# Editing a minibinder against 3-oxoacyl-[acyl-carrier protein] reductase

The starting design was a 67-residue minibinder that paired its strands with those of the target, an Actinomycetes 3-oxoacyl-[acyl-carrier protein] reductase. All structures and binding effects here were computed, not measured.

Target: MSWRPCRWRRWRVDLSTADGAAQVVDEAVSRVGGIDVLVNNVGFVHPRPAGFASVTDDDWLATFNLDLMSAVRTTRAALPALLERAGSIVTVCSVNATLPDPLVVDYSAAKAACLSFFKSLSKELGPQGIRVNTVSPGPVATDLWLGTGGVAETVAGAGGDAGAVADSVAAGAATGRFTQPAEVGALIAFLASPLVGNLTGADIILDGGMTPTI

Starting binder: DDLDELREAEDEDGNIVTYAPDHPVVQILRGLKPLVDAIDFDVVLVQRKDASPTSDPNDISNFILAR

Predicted structure:
């Protein structure tokens, strides 16, 4: 009988609550002994095609609770373990933090708050040896964008051509294509690695040149 | 090249969960793999309660890396 150690584990929790975030961090520390890198990659986007006036207070609070506060809670829960190892934090934000999109007014605002928070945190934790950086992707080639019920279909509308929408979005990038999830992973690995130890407080845009400003 | 191992995770009950090869989690792990291998990290994936190992337009995960 062969034994095959699983290199990685999963834990399912309600990341929209303080108790969920604390529970998963406590379990991870118990199982693996500490934290060297925290990657915050929780985010959820709801297109708002009926515009700002249709977005309720409850919609706003739900968006901020998941897209901002989940990262805040998880980071707070992980901080004692990160301090013990002088670890690193990498958070996935969005180009919408600096290029707001009316289709996702609440998401754009939440991601802007996320950039501001992690920049502030990088200044607080730098003296304690913790690096804090963000990745701001543009459109990423996943079912969120390209699948049934995804953003491309929502923008195209009933009877519309989701493929034409996706092509138009890709054409907005200088590279002419969507970012791949593996490219996001590679950038996270670079930011998390000790190879550039003075790199903190940075936000790295990964959007194929879609952002037109410096 | 054992990229198939990136598709298998042990869940909180000790069961092995197998992800689709194009699942966003697997693709992000492909990008992380050079760092994970170089340092010999364990990886803990944190997901929402009803997360699916197949393609999911809203599948979102945090990662904890630990030596």
């Amino acid at each position: 009988m062969s034994w095959r150690p699983c290199r990685w584990r999963r834990w399912r929790v309600d990341l929209s609550t303080a108790d969920g975030a604390a529970q998963v961090v406590d379990e991870a520390v118990s199982r693996v002994g500490g934290i060297d890198v925290l990657v915050n990659n929780v985010g959820f986007v709801h297109p708002r095609p009926a515009g700002f006036a249709s977005v309720t207070d409850d919609d706003w609070l739900a968006t901020f609770n998941l897209d901002l506060m989940s990262a805040v809670r998880t980071t707070r829960a992980a901080l004692p373990a990160l301090l013990e190892r002088a670890g690193s934090i990498v958070t996935v934000c969005s180009v919408n933090a600096t290029l707001p999109d009316p289709l996702v007014v609440d998401y754009s605002a939440a991601k802007a708050a996320c950039l501001s928070f992690f920049k502030s945190l990088s200044k607080e934790l730098g003296p304690q040896g913790i690096r804090v950086n963000t990745v701001s992707p543009g459109p990423v080639a996943t079912d969120l964008w390209l699948g049934t019920g995804g953003v491309a279909e929502t923008v195209a509308g009933a009877g519309g051509d989701a493929g034409a929408v996706a092509d138009s979005v890709a054409a907005g990038a200088a590279t002419g294509r969507f970012t791949q999830p593996a490219e996001v992973g590679a950038l996270i690995a670079f930011l998390a690695s000790p190879l550039v130890g003075n790199l903190t407080g940075a936000d790295i845009i990964l959007d194929g040149g879609m952002t037109p400003t410096i | 090249d054992d990229l198939d191992e990136l598709r298998e995770a042990e869940d909180e009950d000790g069961n092995i969960v197998t992800y689709a090869p194009d699942h966003p989690v697997v693709q992000i792990l492909r990008g992380l793999k050079p760092l994970v291998d170089a340092i010999d990290f364990d990886v803990v994936l944190v997901q929402r309660k009803d997360a699916s190992p197949t393609s999911d337009p809203n599948d979102i995960s945090n990662f904890i890396l630990a030596r």

The binder's first and third strands ran along target W8–V13, and its fourth along target D36–N41. Its helix rested L32 and L35 on the target's P181–A192 helix. Each mutant was compared with the template, meaning the best design so far.

## 1. N62→Y and F63→Y

With N62→Y and F63→Y, the mutant was predicted to come out ahead of the start. Both residues sat in the fourth strand. Y62 retained packing on target N40 and V42, reached L15, L38 and T74, and hydrogen-bonded to S70 and T74. Y63 kept its pairing with target V39 and added packing on N41. Fuller packing probably helped, though neither edit was isolated. Both entered the template.

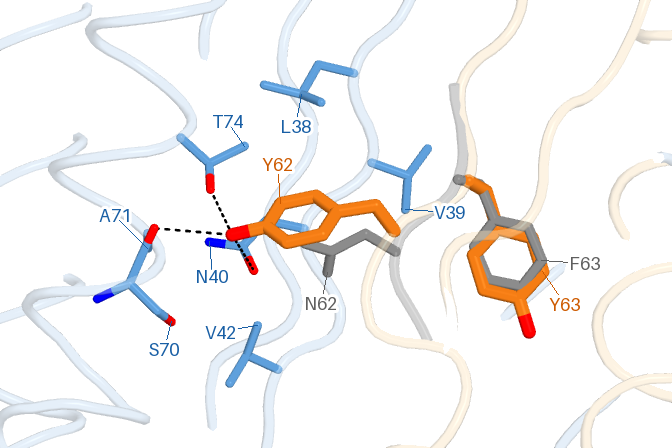
N62→Y and F63→Y near target V39, V42 and T74, with old side chains gray, new ones orange and target residues blue. The close-ups each come from a single predicted structure, whose polar contacts are dashed; a bond that most other predictions lack is treated as absent in the text.

## 2. L45→A and Y62→Q

Introducing L45→A and Y62→Q weakened predicted binding sharply. The mutant could not be placed reliably, so its contacts were unknown. Stripping the third strand's packing on target W8 while removing the ring at 62 may have cost too much hydrophobic surface.

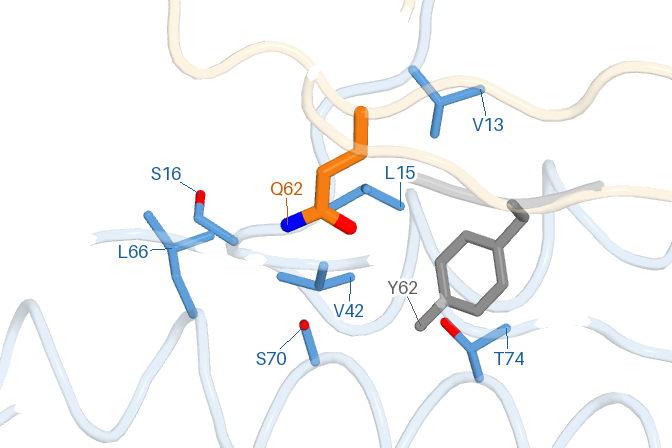
Y62→Q, overlaid on the template's pose, near target L15, V42 and T74.

## 3. L45→I and D56→A

L45→I with D56→A was classed as neutral for predicted affinity. I45 preserved the strand pairing and packing on target W8 but lost R10, which binder V17 and Y19 picked up. Loop position 56 only grazed the target as either residue, so little seemed at stake there.

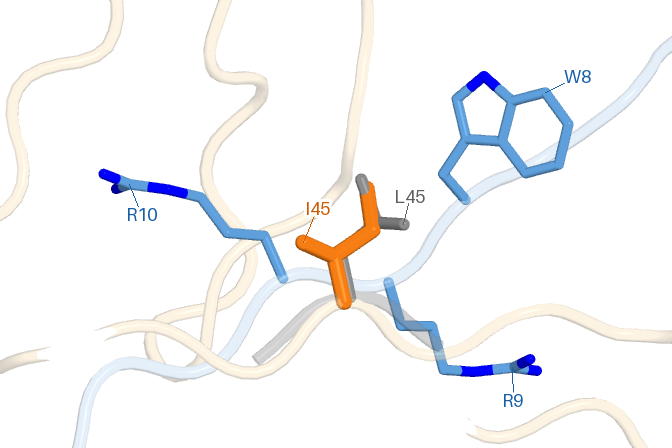
L45→I beside target W8, R9 and R10.

## 4. D37→Y and Y63→V

The D37→Y, Y63→V mutant fell far behind the template in the predictions. On the binder helix, Y37 traded a salt bridge with target R7 for packing, although binder D40 gained a bridge to that arginine. V63 still paired with target V39 but no longer reached N41. Either loss could have mattered.

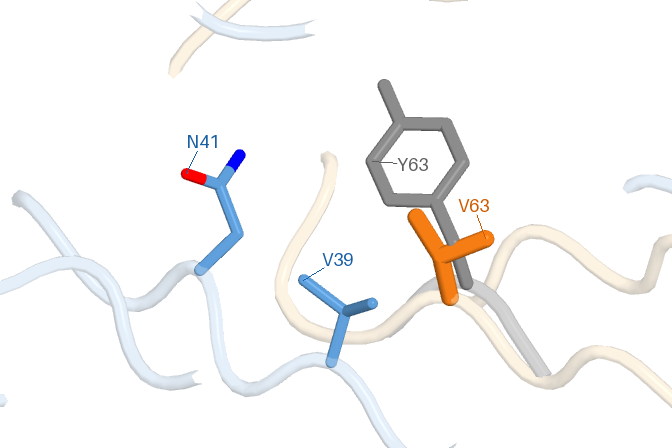
Y63→V beside target V39 and N41.

## 5. D42→R

When D42→R was introduced, modelled binding weakened. This third-strand position still packed on target V32, but binder L45 lost target W8 and binder S61 lost V42. A positive charge plausibly suited the neighborhood poorly, given target R4, R7 and R9.

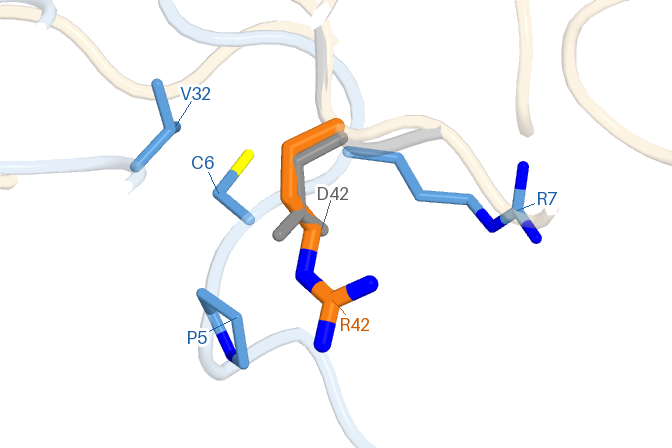
D42→R near target C6, R7 and V32.

## 6. L45→V

L45→V was classed as enhancing predicted affinity. Valine kept the packing on target W8 and backbone bonds to R9 and W11, while binder D11 and V17 took over packing on R10. A compact, β-branched residue may have suited this strand, though isoleucine had made the same direct contacts without a gain in mutant 3. V45 joined the template.

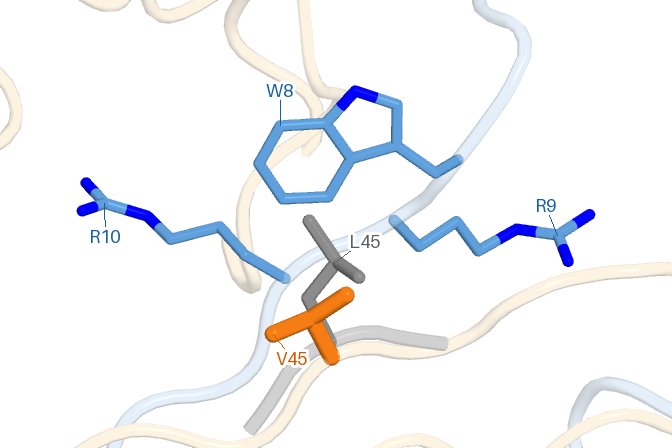
L45→V against target W8, R9 and R10.

## 7. F41→L and K49→P

With F41→L and K49→P, the prediction came out level with the template. In the loop before the third strand, L41 gave up phenylalanine's packing on target D36 and V37. P49, lacking an amide hydrogen, lost a backbone bond to target V13 but added packing on D14. Gains and losses may have cancelled.

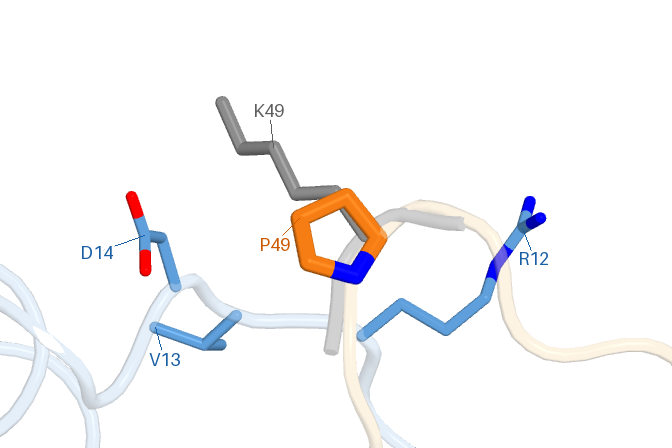
K49→P beside target R12, V13 and D14.

## 8. Q47→R and R48→K

Introducing Q47→R and R48→K greatly weakened computed binding. Q47 had closed the third strand with backbone bonds to target W11 and V13. R47 lost these and packed on target R12, while K48 moved to target F44. Binder D37 and D42 also lost their salt bridges, suggesting a wider shift, perhaps from crowding positive charges together.

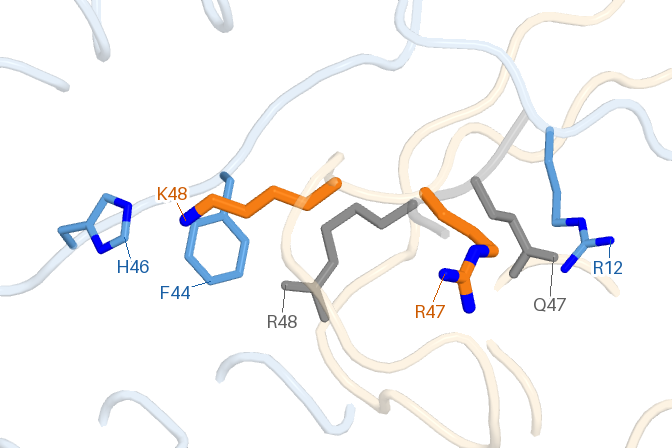
Q47→R and R48→K near target R12, F44 and H46, with the old binder overlaid on the new pose.

## 9. R48→P and K49→P

The R48→P, K49→P pair was predicted to enhance affinity. P48, like the arginine, made only glancing contact. P49 packed on target V13 and D14, and binder V46 gained V13 and L15. The prolines may have stiffened the strand's exit while removing positive charge near target R12. Since P49 had previously been paired with another edit, its share stayed unclear. Both were carried forward.

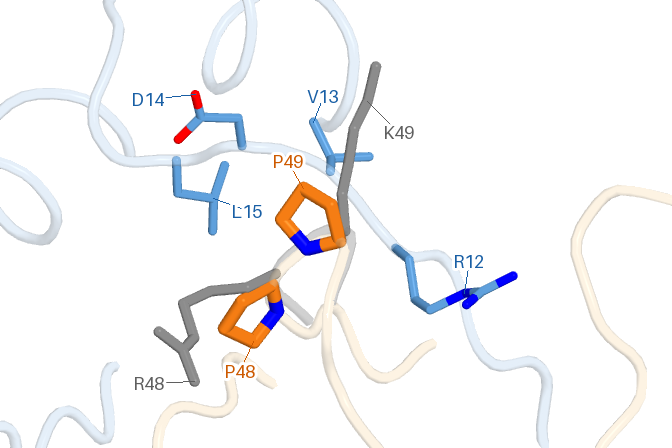
R48→P and K49→P along target R12–L15.

## 10. E8→Y and D59→E

With E8→Y and D59→E, the mutant was expected to match the template. First-strand position 8 merely brushed target C6–W8 before and after. The longer E59, in the loop before the fourth strand, swapped a hydrogen bond to target N41 for one to T142, apparently an even trade.

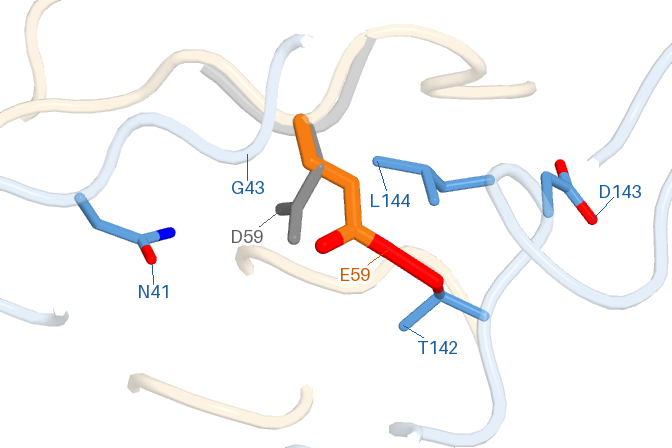
D59→E among target N41, G43, T142 and L144.

## 11. E5→D and D59→E

Introducing E5→D and D59→E left predicted binding essentially unchanged. Binder loop position 5 stayed on the fringe of target R7. E59 repeated its switch from target N41 to T142 and kept its backbone bond to G43, so either acid seemed acceptable.

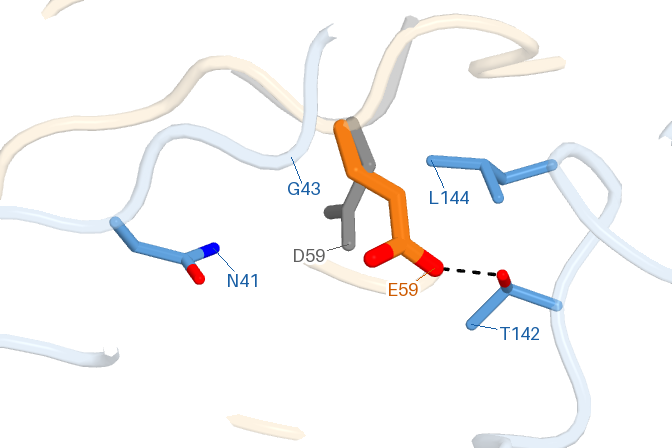
D59→E near target N41, G43 and T142.

## 12. F41→V and V46→N

F41→V with V46→N was classed as strongly reducing predicted affinity. V41 lost the packing on target D36 and V37 and the backbone bond to R7. N46 lost target V13 and set a polar amide against L15 and V24, probably a poor match for that greasy patch. The two effects could not be separated.

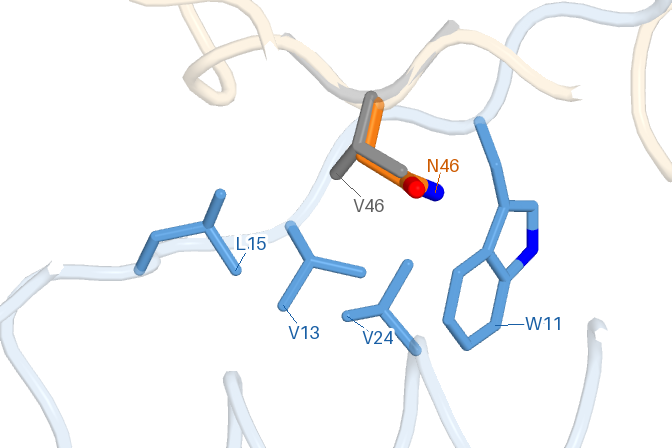
V46→N facing target W11, V13, L15 and V24.

## 13. S61→L

The S61→L mutant fell behind the template in the predictions. Leucine kept the fourth strand's backbone pairing with target N41 but could not replace serine's side-chain hydrogen bond. Binder D59 also lost its bond to N41, and binder D56 approached the like-charged target D143. Disturbing this polar cluster was the likely cost.

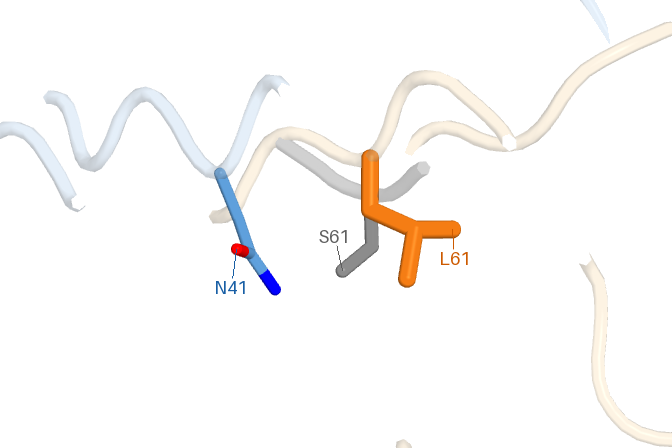
S61→L beside target N41.

## 14. A9→W and E10→A

When A9→W and E10→A went into the first strand, modelled binding hardly changed. W9 added packing on target R9, but binder Y19 lost target W8. A10 kept glutamate's packing on target C6 and backbone bonds to W8 and R10, suggesting that this position worked mostly through its main chain.

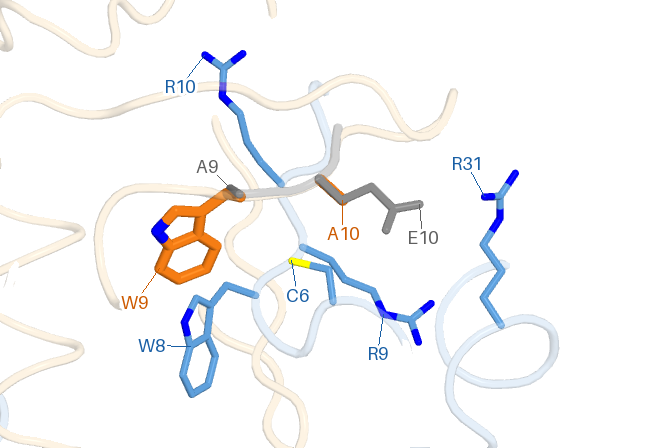
A9→W and E10→A along target C6 and W8–R10.

## 15. Y62→F

Y62→F was classed as neutral for computed affinity. Phenylalanine lost the hydrogen bond to target S70 but kept the packing on L15, N40, V42 and T74 and added S70 and A71. The ring therefore appeared to matter more than the hydroxyl.

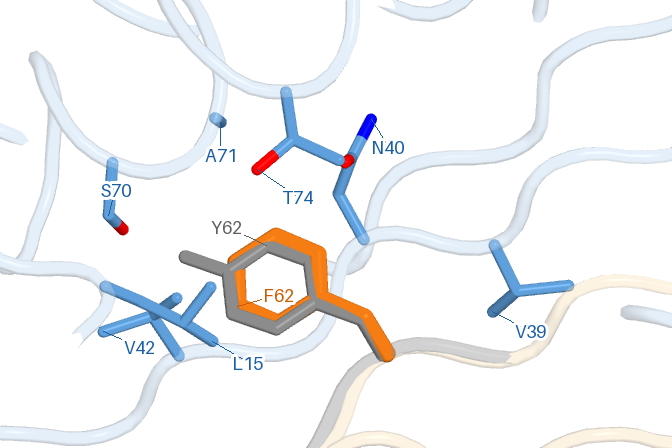
Y62→F among target L15, V42, S70 and T74.

## 16. L35→F

With L35→F, the mutant was predicted to finish level with the template. The ring on the binder helix covered target A189, A192 and S193, just as leucine had. Binder Q27, I39 and F41 each lost some packing, so the extra bulk seemed to buy nothing.

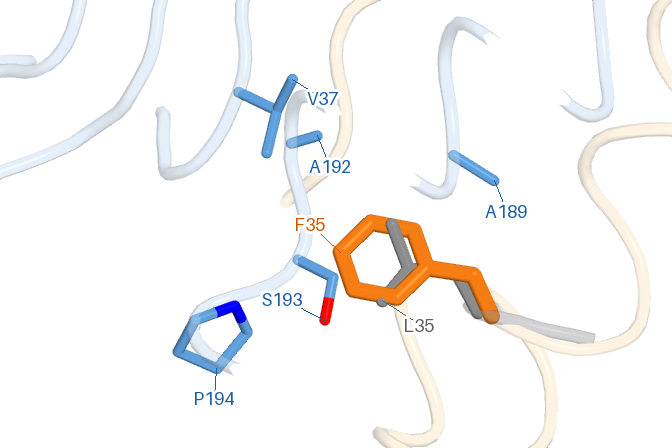
L35→F against target A189, A192 and S193.

## 17. V45→W and L65→K

Introducing V45→W and L65→K severely weakened predicted binding, and no trustworthy pose emerged. Tryptophan may have been too large beside target W8, while lysine put a charge where the fourth strand had packed on target V37. Both explanations remained guesses.

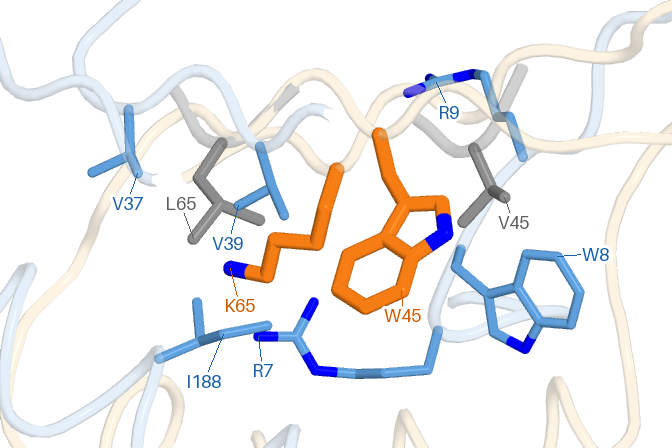
V45→W and L65→K, overlaid on the template's pose, near target W8, V37 and V39.

## 18. A9→R and V46→I

A9→R with V46→I was classed as reducing predicted affinity. Binder R9 packed on target W8 and R10, bringing positive charge to an arginine-rich strand. I46 held target L15 and V24 but lost V13 despite being larger. Either charge or fit could have been responsible.

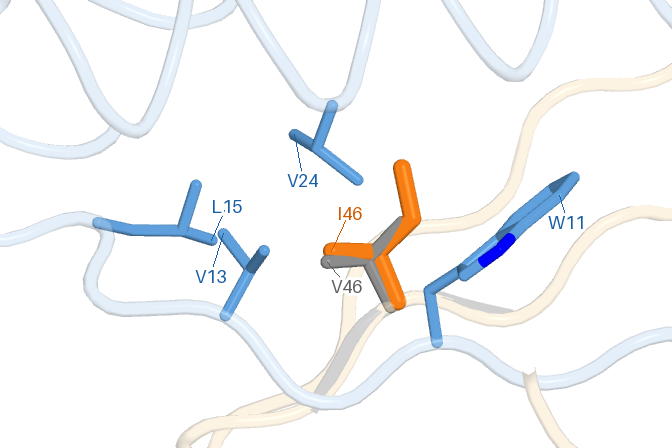
V46→I near target W11, V13, L15 and V24.

## The resulting design

Mutant 9 was the best overall, carrying L45→V, R48→P, K49→P, N62→Y and F63→Y. Its interface was modelled with confidence, and its predicted binding was far better than the start's.

Final binder: DDLDELREAEDEDGNIVTYAPDHPVVQILRGLKPLVDAIDFDVVVVQPPDASPTSDPNDISYYILAR

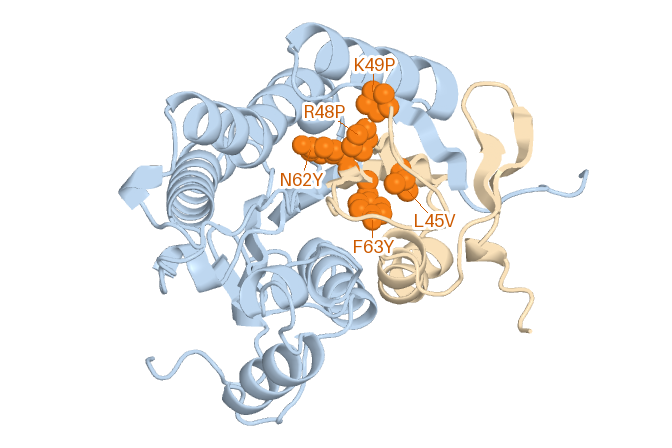
The final complex, with the target pale blue, the binder pale orange and side chains that differ from the start as orange spheres.

## What this target wants

The predictions favored a binder that paired along both target segments, W8–V13 and D36–N41, with helix residues L32 and L35 covering the target's A189 region. On the third strand, they favored valine at 45 against target W8, valine at 46 against V13, L15 and V24, and prolines at 48 and 49 as it ended. On the fourth, they favored a small hydrogen-bonding residue at 61 and an aromatic ring at 62, either tyrosine or phenylalanine. The best design also kept Y63 and L65 on target V39 and V37, and acids at 37 and 42 facing target R7 and R4.

The predictions argued against arginine at 42 and leucine at 61. Less certainly, because the edits came in pairs, they disfavored added positive charge at 9, 47 or 65, a polar residue at 46, very small or very large residues at 45, and loss of the rings at 62 and 63. Extra bulk at 8 or 35 brought no predicted gain.